Student: An arginine, with another right beside it, sits on a strand of this site. The target is an ABC-type transport auxiliary lipoprotein component domain-containing protein from Acetobacteraceae, and the binder is an antibody Fv.

Target: MNRRLLLTLPLLAGGCSLLPSRPYLETRRYALEPRRPASAPRARAPRGAILLRTLRAGPGMEVRGLRLVRPDGTLDVAFYDEWLAPPADLVESALREWLIASGVFTAVAAPGSRLSTPFVLEAEMVALQAEPGQARAVMTALLLSSAGDLLADPRVLAQRRLEAVVPLPPEATPAAQAAGMQAALGKLFVELESWLVSSVPQIRRR

Starting design: VH: QITLKESGPTLVKPTQTLTLTCTFSGFPKWKFDDLTSWIRQPPGKALEWLALILGTGNKSNNPSLKSRLTVTKDTSKNQVVLTMTNMDPVDTATYYCARSGFSMFGAYWGQGTLVTVSS VL: DIQMTQSPSSLSTSVGDRVTITCRASQGILNALAWYQQKPGKAPKLLIYEASKLESGVASRFSGSGSGTDFTFTISSLQPEDVATYFCQQYQMLPWTFGQGTKLEIK

Predicted starting complex, target first:
């Protein structure tokens, strides 16, 4: 090749390097639907209705990318592996279905419902992430009572920080990380259900 | 540095109303799950929880004290105020304010203020 | 209301000894239990929350265990600065309730 041609080729090669040169990459999207086991017993003495308010996303939880905490404590948010929707929205939907399946409450109302609800559940998804050797889910929850006056501020009954972990293999794939985070969330929902059962007064019959 | 300080009268006559102020500094802005609680300790006795208020304004009072208690907040001044009506000598105690970041237990406590109720 | 019963009410032991204090709830509280240290004239200091989790900056000789109704607080090797009264607290439901305390002294 001529030396003049080689000098012009670095610019053309640089132009080719400036183009998107990697193969197209599919974004993988993961469902987040921990399901209450069908074999798990339903509550026998359901409490009244509960309003599940919009679940808050904690700091950094508003993004769809799968979260990985590195051994040095820094956060990596996956670019090509995402939840199907914002995680707090998926968690809220899954929690609603879980509570319905549990039978703890006579109804689980959504914001804007006209159903009278003696109880209100507010929560924040603090963490849903893969970590070295494990997946971790963290939620804070606030249980309120609607003191019989729909216009009065509800009173506090209980507040809890809930945390669950499940093991992950050392070099878990993004799919394994998502599955682990879903399993951790399911374990967290078991604990949340137990907390609600212990914190919510039962409605007396008669 | 995170600090809490109780302020108010140290001597109150029976039937009078007690007003105590908890002033705190070094905390981040209020979150929905942050709480401030009032707790008292009569001399030589166990701690007794009185009331709490959240960053959202939701509150709860010890039902054994019913309507004697009012708790309010002023987030612009970093203050929580306890009002307790109809004081009696049995209410003589050290009064504490306490605050948590995430849970319903006291991670941060003020030094306490002894309130004596006598004629 | 959930009553918290602590045992023993007082304890006198030697530096280096293992100390065990128990707390019983009148009904299930899951793991919603905290342990406090209180020295004379001072506010309570949080040592343990969620029955077994050590608060930041608290010495590792302190530990807690239990769930449901029966809880245990342990000092693995008593130090002179550990002379204080120790309280449990439940926070599963309001009103919060506290144990009567265990006064710890050195012989």
């Amino acid at each position: 090749m001529n030396r003049r041609l080689l000098l012009t080729l670095p610019l053309l090669a640089g132009g080719c390097s400036l183009l998107p040169s990697r193969p197209y990459l599919e974004t993988r999207r993961y469902a987040l639907e921990p399901r209450r086991p069908a074999s798990a017993p339903r509550a026998r003495a359901p409490r009244g209705a509960i309003l599940l308010r919009t679940l808050r996303a904690g700091p950094g939880m508003e993004v769809r990318g799968l979260r990985l905490v590195r051994p040095d404590g820094t956060l990596d948010v996956a670019f090509y592996d995402e939840w199907l929707a914002p995680p707090a929205d998926l968690v809220e939907s899954a929690l609603r279905e879980w509570l319905i399946a549990s039978g703890v409450f006579t109804a689980v109302a959504a914001p804007g419902s006209r159903l009278s609800t003696p109880f209100v559940l507010e929560a924040e998804m603090v963490a849903l992430q893969a970590e070295p050797g494990q997946a971790r889910a963290v939620m804070t929850a606030l249980l309120l009572s609607s003191a019989g006056d729909l216009l009065a501020d509800p009173r506090v009954l209980a507040q809890r920080r809930l945390e669950a972990v499940v093991p992950l293999p050392p070099e878990a794939t993004p799919a394994a990380q998502a599955a682990g985070m879903q399993a951790a969330l399911g374990k967290l929902f078991v604990e949340l259900e137990s907390w609600l059962v212990s914190s919510v007064p039962q409605i007396r019959r008669r | 540095q995170i600090t809490l300080k109780e302020s108010g009268p140290t001597l109150v006559k029976p039937t009078q109303t007690l007003t105590l102020t908890c002033t705190f500094s070094g905390f981040p802005k209020w979150k929905f799950d942050d709480l401030t609680s009032w707790i008292r300790q009569p001399p030589g006795k166990a701690l007794e929880w009185l009331a709490l208020i959240l960053g959202t304004g939701n509150k709860s009072n010890n039902p054994s004290l019913k309507s004697r208690l009012t708790v309010t907040k002023d987030t612009s001044k970093n203050q929580v105020v306890l009002t307790m009506t109809n004081m009696d000598p049995v209410d003589t105690a050290t009064y504490y304010c306490a605050r948590s970041g995430f849970s319903m237990f006291g991670a941060y406590w003020g030094q306490g203020t002894l309130v004596t109720v006598s004629s | 209301d959930i009553q918290m019963t602590q045992s023993p009410s007082s304890l006198s032991t030697s530096v280096g000894d293992r100390v065990t204090i128990t707390c019983r709830a009148s009904q299930g509280i899951l793991n919603a239990l905290a342990w406090y240290q209180q020295k004379p004239g001072k506010a309570p200091k949080l040592l343990i929350y969620e029955a077994s989790k050590l608060e930041s900056g608290v010495a590792s000789r302190f530990s807690g265990s239990g769930s449901g109704t029966d809880f245990t607080f342990t000092i693995s090797s008593l130090q002179p600065e550990d002379v204080a009264t120790y309280f449990c607290q439940q926070y599963q439901m309001l009103p919060w309730t506290f144990g009567q305390g265990t006064k710890l002294e050195i012989k």

Tutor: Every structure and binding effect here is computed, not measured. Numbering runs sequentially along each chain rather than following an antibody scheme.

Student: If the light-chain L30F variant were built, would it beat the starting design?

Tutor: Probably not; it is predicted to fall short. Leucine rests against the target's helix at Ser194 and Trp195, while phenylalanine meets target Arg160 instead. The ring may be too bulky for leucine's place.

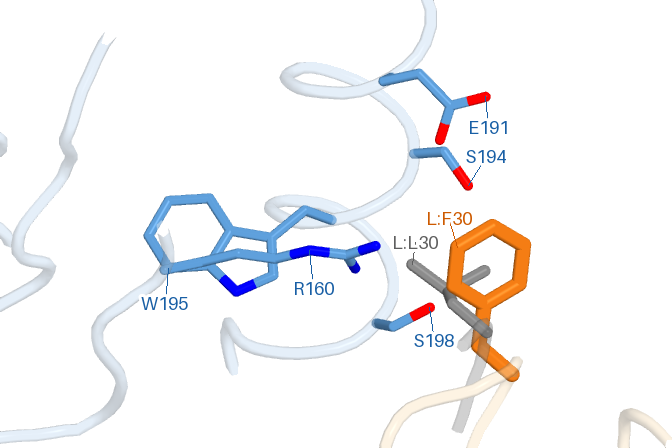
Light-chain L30F, with the old side chain gray, the new one orange, and target residues including Arg160, Ser194 and Trp195 blue. Dashes in these pictures mark polar contacts in a single prediction; some don't hold up in repeat predictions, and the text doesn't count them.

Student: How would light-chain K53D change the interaction?

Tutor: It is expected to weaken it. Lysine forms a salt bridge with target Glu163, despite the nearby positive Arg161. Aspartate holds no steady contact, probably because it is shorter and shares the glutamate's charge.

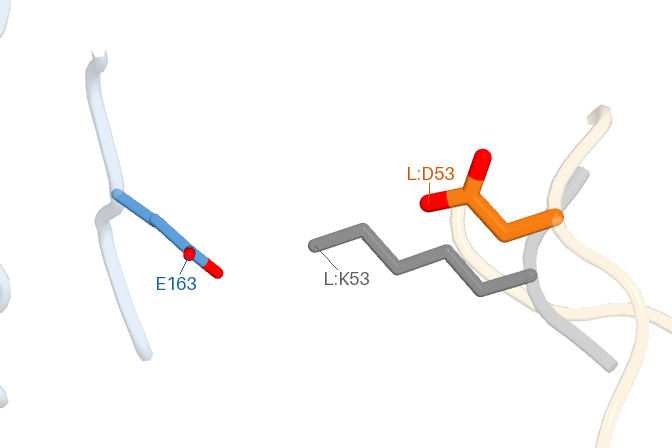
Light-chain K53D with target Glu163.

Student: Were the binder to carry heavy-chain F32M, how would it fare?

Tutor: Worse than the current lead, by prediction. Phenylalanine spans target Arg56, Glu122 and Leu142, whereas methionine keeps only Arg56. A broad ring seems to cover this patch better than a flexible chain.

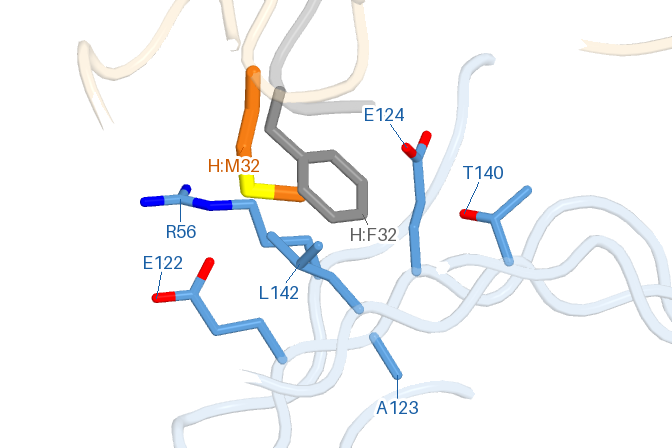
Heavy-chain F32M with target Arg56, Glu122 and Leu142.

Student: Is heavy-chain M104L likely to make the binder stickier?

Tutor: No, predicted binding is about unchanged. Methionine lies against target Ala158 and Gln159, and leucine finds no lasting partner, so those contacts apparently contribute little.

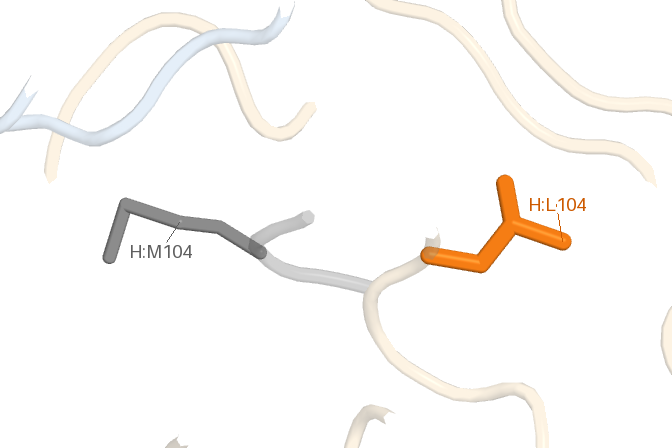
Heavy-chain M104L, with the old binder overlaid on the new pose and no target residue close enough to draw.

Student: Will heavy-chain S60M let the binder engage more strongly?

Tutor: No, far less strongly in the prediction. Serine nestles against target Val156 and hydrogen-bonds to its backbone. With methionine, the binder cannot be placed reliably, so its contacts are unknown. Plausibly the longer side chain crowds the strand and forfeits that bond.

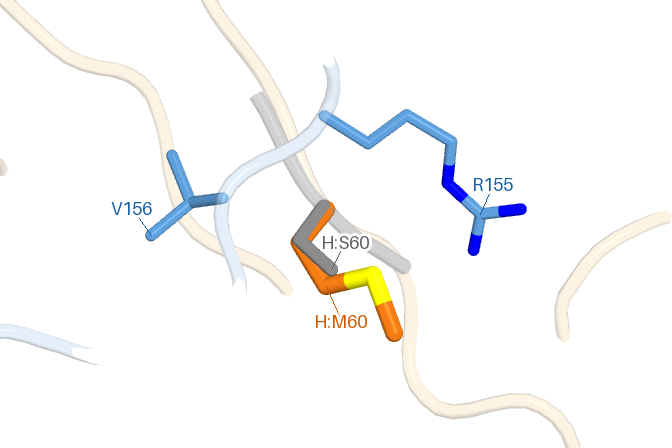
Heavy-chain S60M with target Arg155 and Val156.

Student: Would a light-chain M93I variant beat the current lead?

Tutor: Most likely, yes; predicted binding improves, so the edit is carried forward. Both side chains touch target Ser199. Elsewhere, heavy-chain Phe32 and Asp33 gain target Thr140, and light-chain Leu30 gains target Ser198, while other contacts lapse. Branched isoleucine may settle the loop differently, but its own contact doesn't explain the gain.

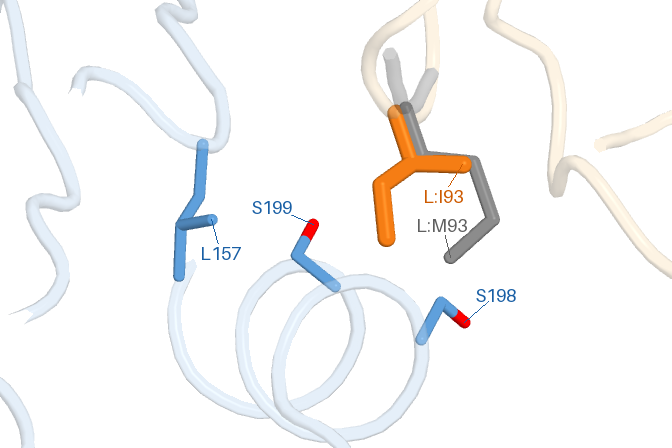
Light-chain M93I with target Leu157, Ser198 and Ser199.

Student: What would light-chain L94A do to the interaction?

Tutor: Little change is predicted. Alanine gives up leucine's contact with target Val156 but still touches Leu157 and keeps the backbone hydrogen bond to it. The larger side chain appears dispensable, though the current lead retains it.

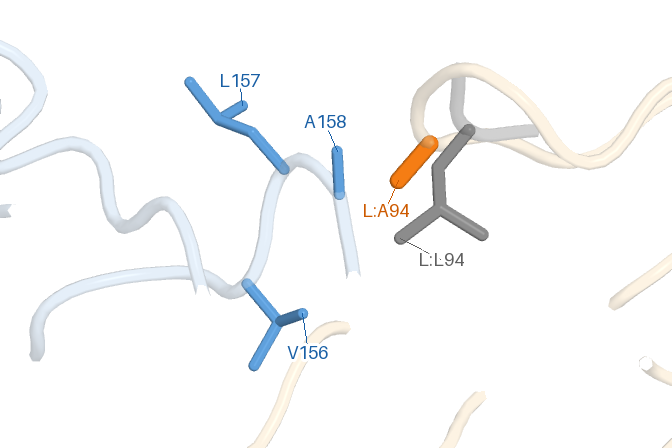
Light-chain L94A with target Val156, Leu157 and Ala158.

Student: How would light-chain L30F fare now that M93I is in place?

Tutor: Far worse than the current lead, according to the prediction. Leucine here contacts target Ser194 and Ser198, and the phenylalanine variant has no dependable binding arrangement. Poor results in both backgrounds suggest the ring fits badly beside this helix.

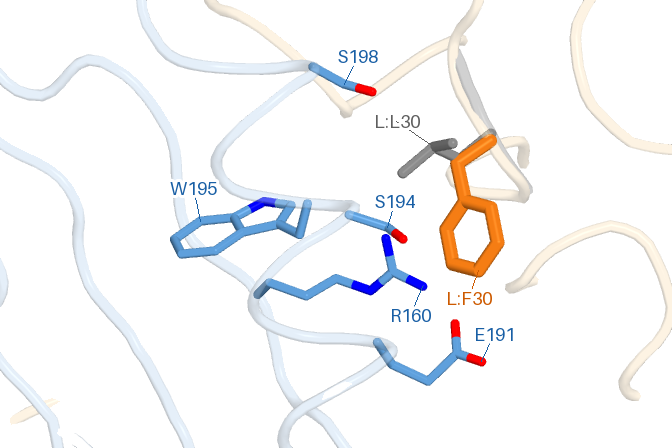
Light-chain L30F with target Ser194, Trp195 and Ser198.

Student: Is heavy-chain N58L likely to give a stickier binder?

Tutor: No, it is expected to bind about equally. Asparagine and leucine both lean on target Leu144, so a greasier side chain seems to add nothing there.

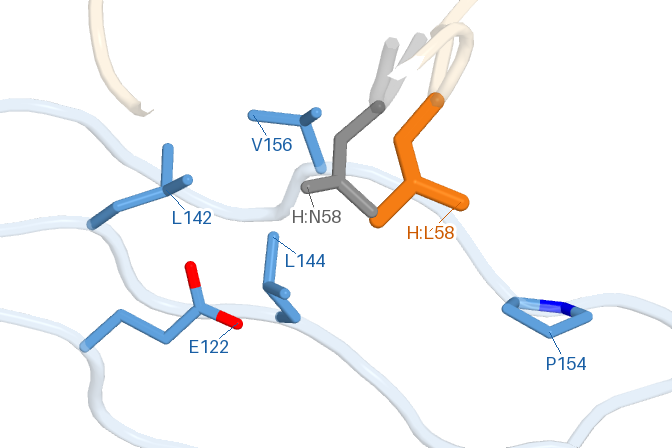
Heavy-chain N58L with target Leu144, Pro154 and Val156.

Student: Will heavy-chain T56D make the binder hold on more strongly?

Tutor: No, about as strongly, as modelled. Threonine only grazes target Arg56, while aspartate sits near the similarly charged Glu122. A new salt bridge between heavy-chain Lys31 and target Glu124 may offset that repulsion.

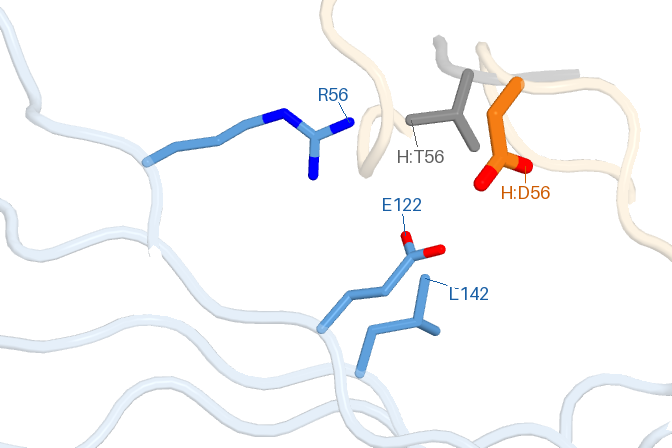
Heavy-chain T56D with target Arg56, Glu122 and Leu142.

Student: Assuming heavy-chain D33G were built, would it outdo the current lead?

Tutor: Yes, it is predicted to, and the edit stays. Aspartate touches target Thr140 but puts a negative charge near Glu124. Glycine drops that side chain and hydrogen-bonds through its backbone to target Gln159. Relief of repulsion is a plausible reason, perhaps helped by a more flexible backbone.

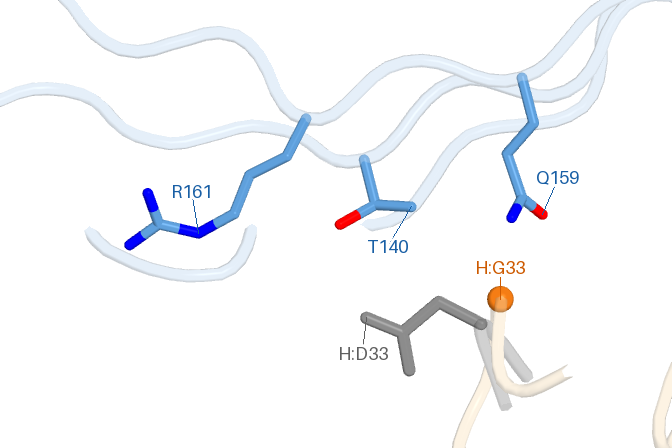
Heavy-chain D33G with target Thr140, Gln159 and Arg161.

Student: How would heavy-chain L54M alter the interaction?

Tutor: Hardly at all, by prediction. Both residues cover target Leu142 and Val156, a hydrophobic patch that seems to accept either shape. Leucine remains.

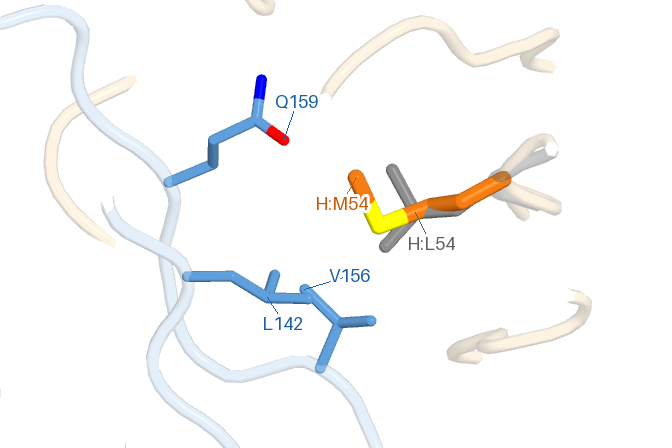
Heavy-chain L54M with target Leu142, Val156 and Gln159.

Student: With heavy-chain F105E, how would the binder compare?

Tutor: Its predicted binding is far better, and it becomes the current lead. Phenylalanine has no consistent target contact, whereas glutamate lies against target Arg161. Heavy-chain Ser103 now touches that arginine and hydrogen-bonds to its backbone, while heavy-chain Phe102 trades it for target Leu142. Opposite charges probably favor this arrangement, although no salt bridge is evident for the glutamate.

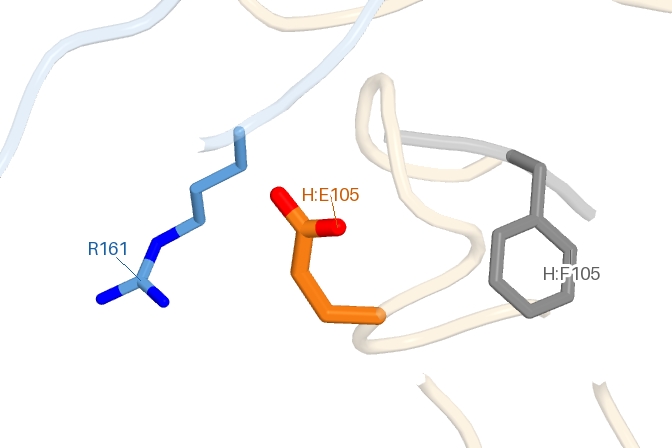
Heavy-chain F105E with target Arg161, the old binder overlaid on the new pose.

Student: Would light-chain L94S make it stickier?

Tutor: No, computed binding stays about level, so leucine is kept. It contacts target Val156 and Leu157, while serine merely brushes Leu157. As with alanine, this packing seems to matter little.

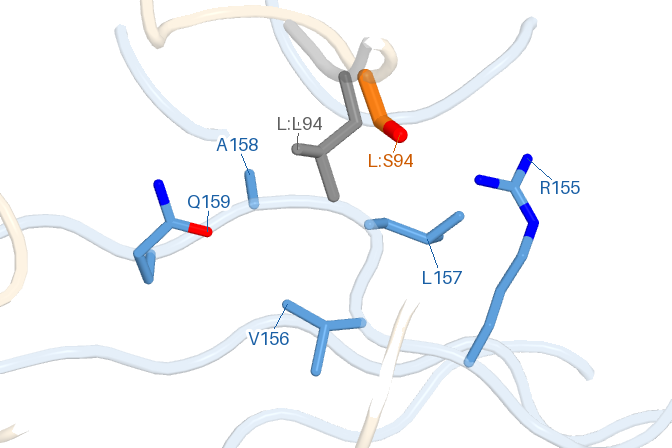
Light-chain L94S with target Val156, Leu157 and Ala158.

Student: Which design ranks best overall?

Tutor: The one with heavy-chain D33G/F105E and light-chain M93I. It is predicted to bind far better than the start, with a confidently modelled interface.

Its sequence: VH: QITLKESGPTLVKPTQTLTLTCTFSGFPKWKFGDLTSWIRQPPGKALEWLALILGTGNKSNNPSLKSRLTVTKDTSKNQVVLTMTNMDPVDTATYYCARSGFSMEGAYWGQGTLVTVSS VL: DIQMTQSPSSLSTSVGDRVTITCRASQGILNALAWYQQKPGKAPKLLIYEASKLESGVASRFSGSGSGTDFTFTISSLQPEDVATYFCQQYQILPWTFGQGTKLEIK

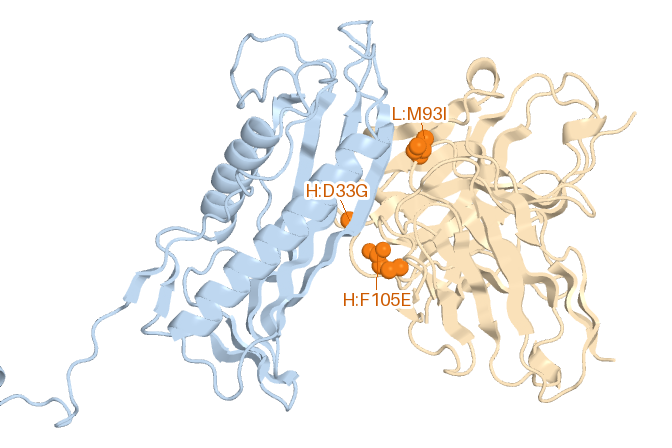
The whole final complex, with the target pale blue, the binder pale orange and side chains that differ from the start as orange spheres.

Student: So what does this target want from a binder?

Tutor: The predictions favor a close fit along the target strand from Val156 to Glu163. At one end, small heavy-chain Ser60 bonds to the target backbone, with leucine or methionine at heavy-chain 54 covering the hydrophobic patch. At the other, they favor complementary charges: heavy-chain Glu105 by target Arg161, and light-chain Lys53 by target Glu163. Around these, they prefer an aromatic ring at heavy-chain 32, glycine at heavy-chain 33, leucine at light-chain 30 and isoleucine at light-chain 93.

Heavy-chain 56, 58 and 104 and light-chain 94 appear to tolerate the edits tried. The predictions argue against extra bulk at heavy-chain 60 or light-chain 30, and against aspartate at heavy-chain 33 or light-chain 53, where target glutamates lie nearby.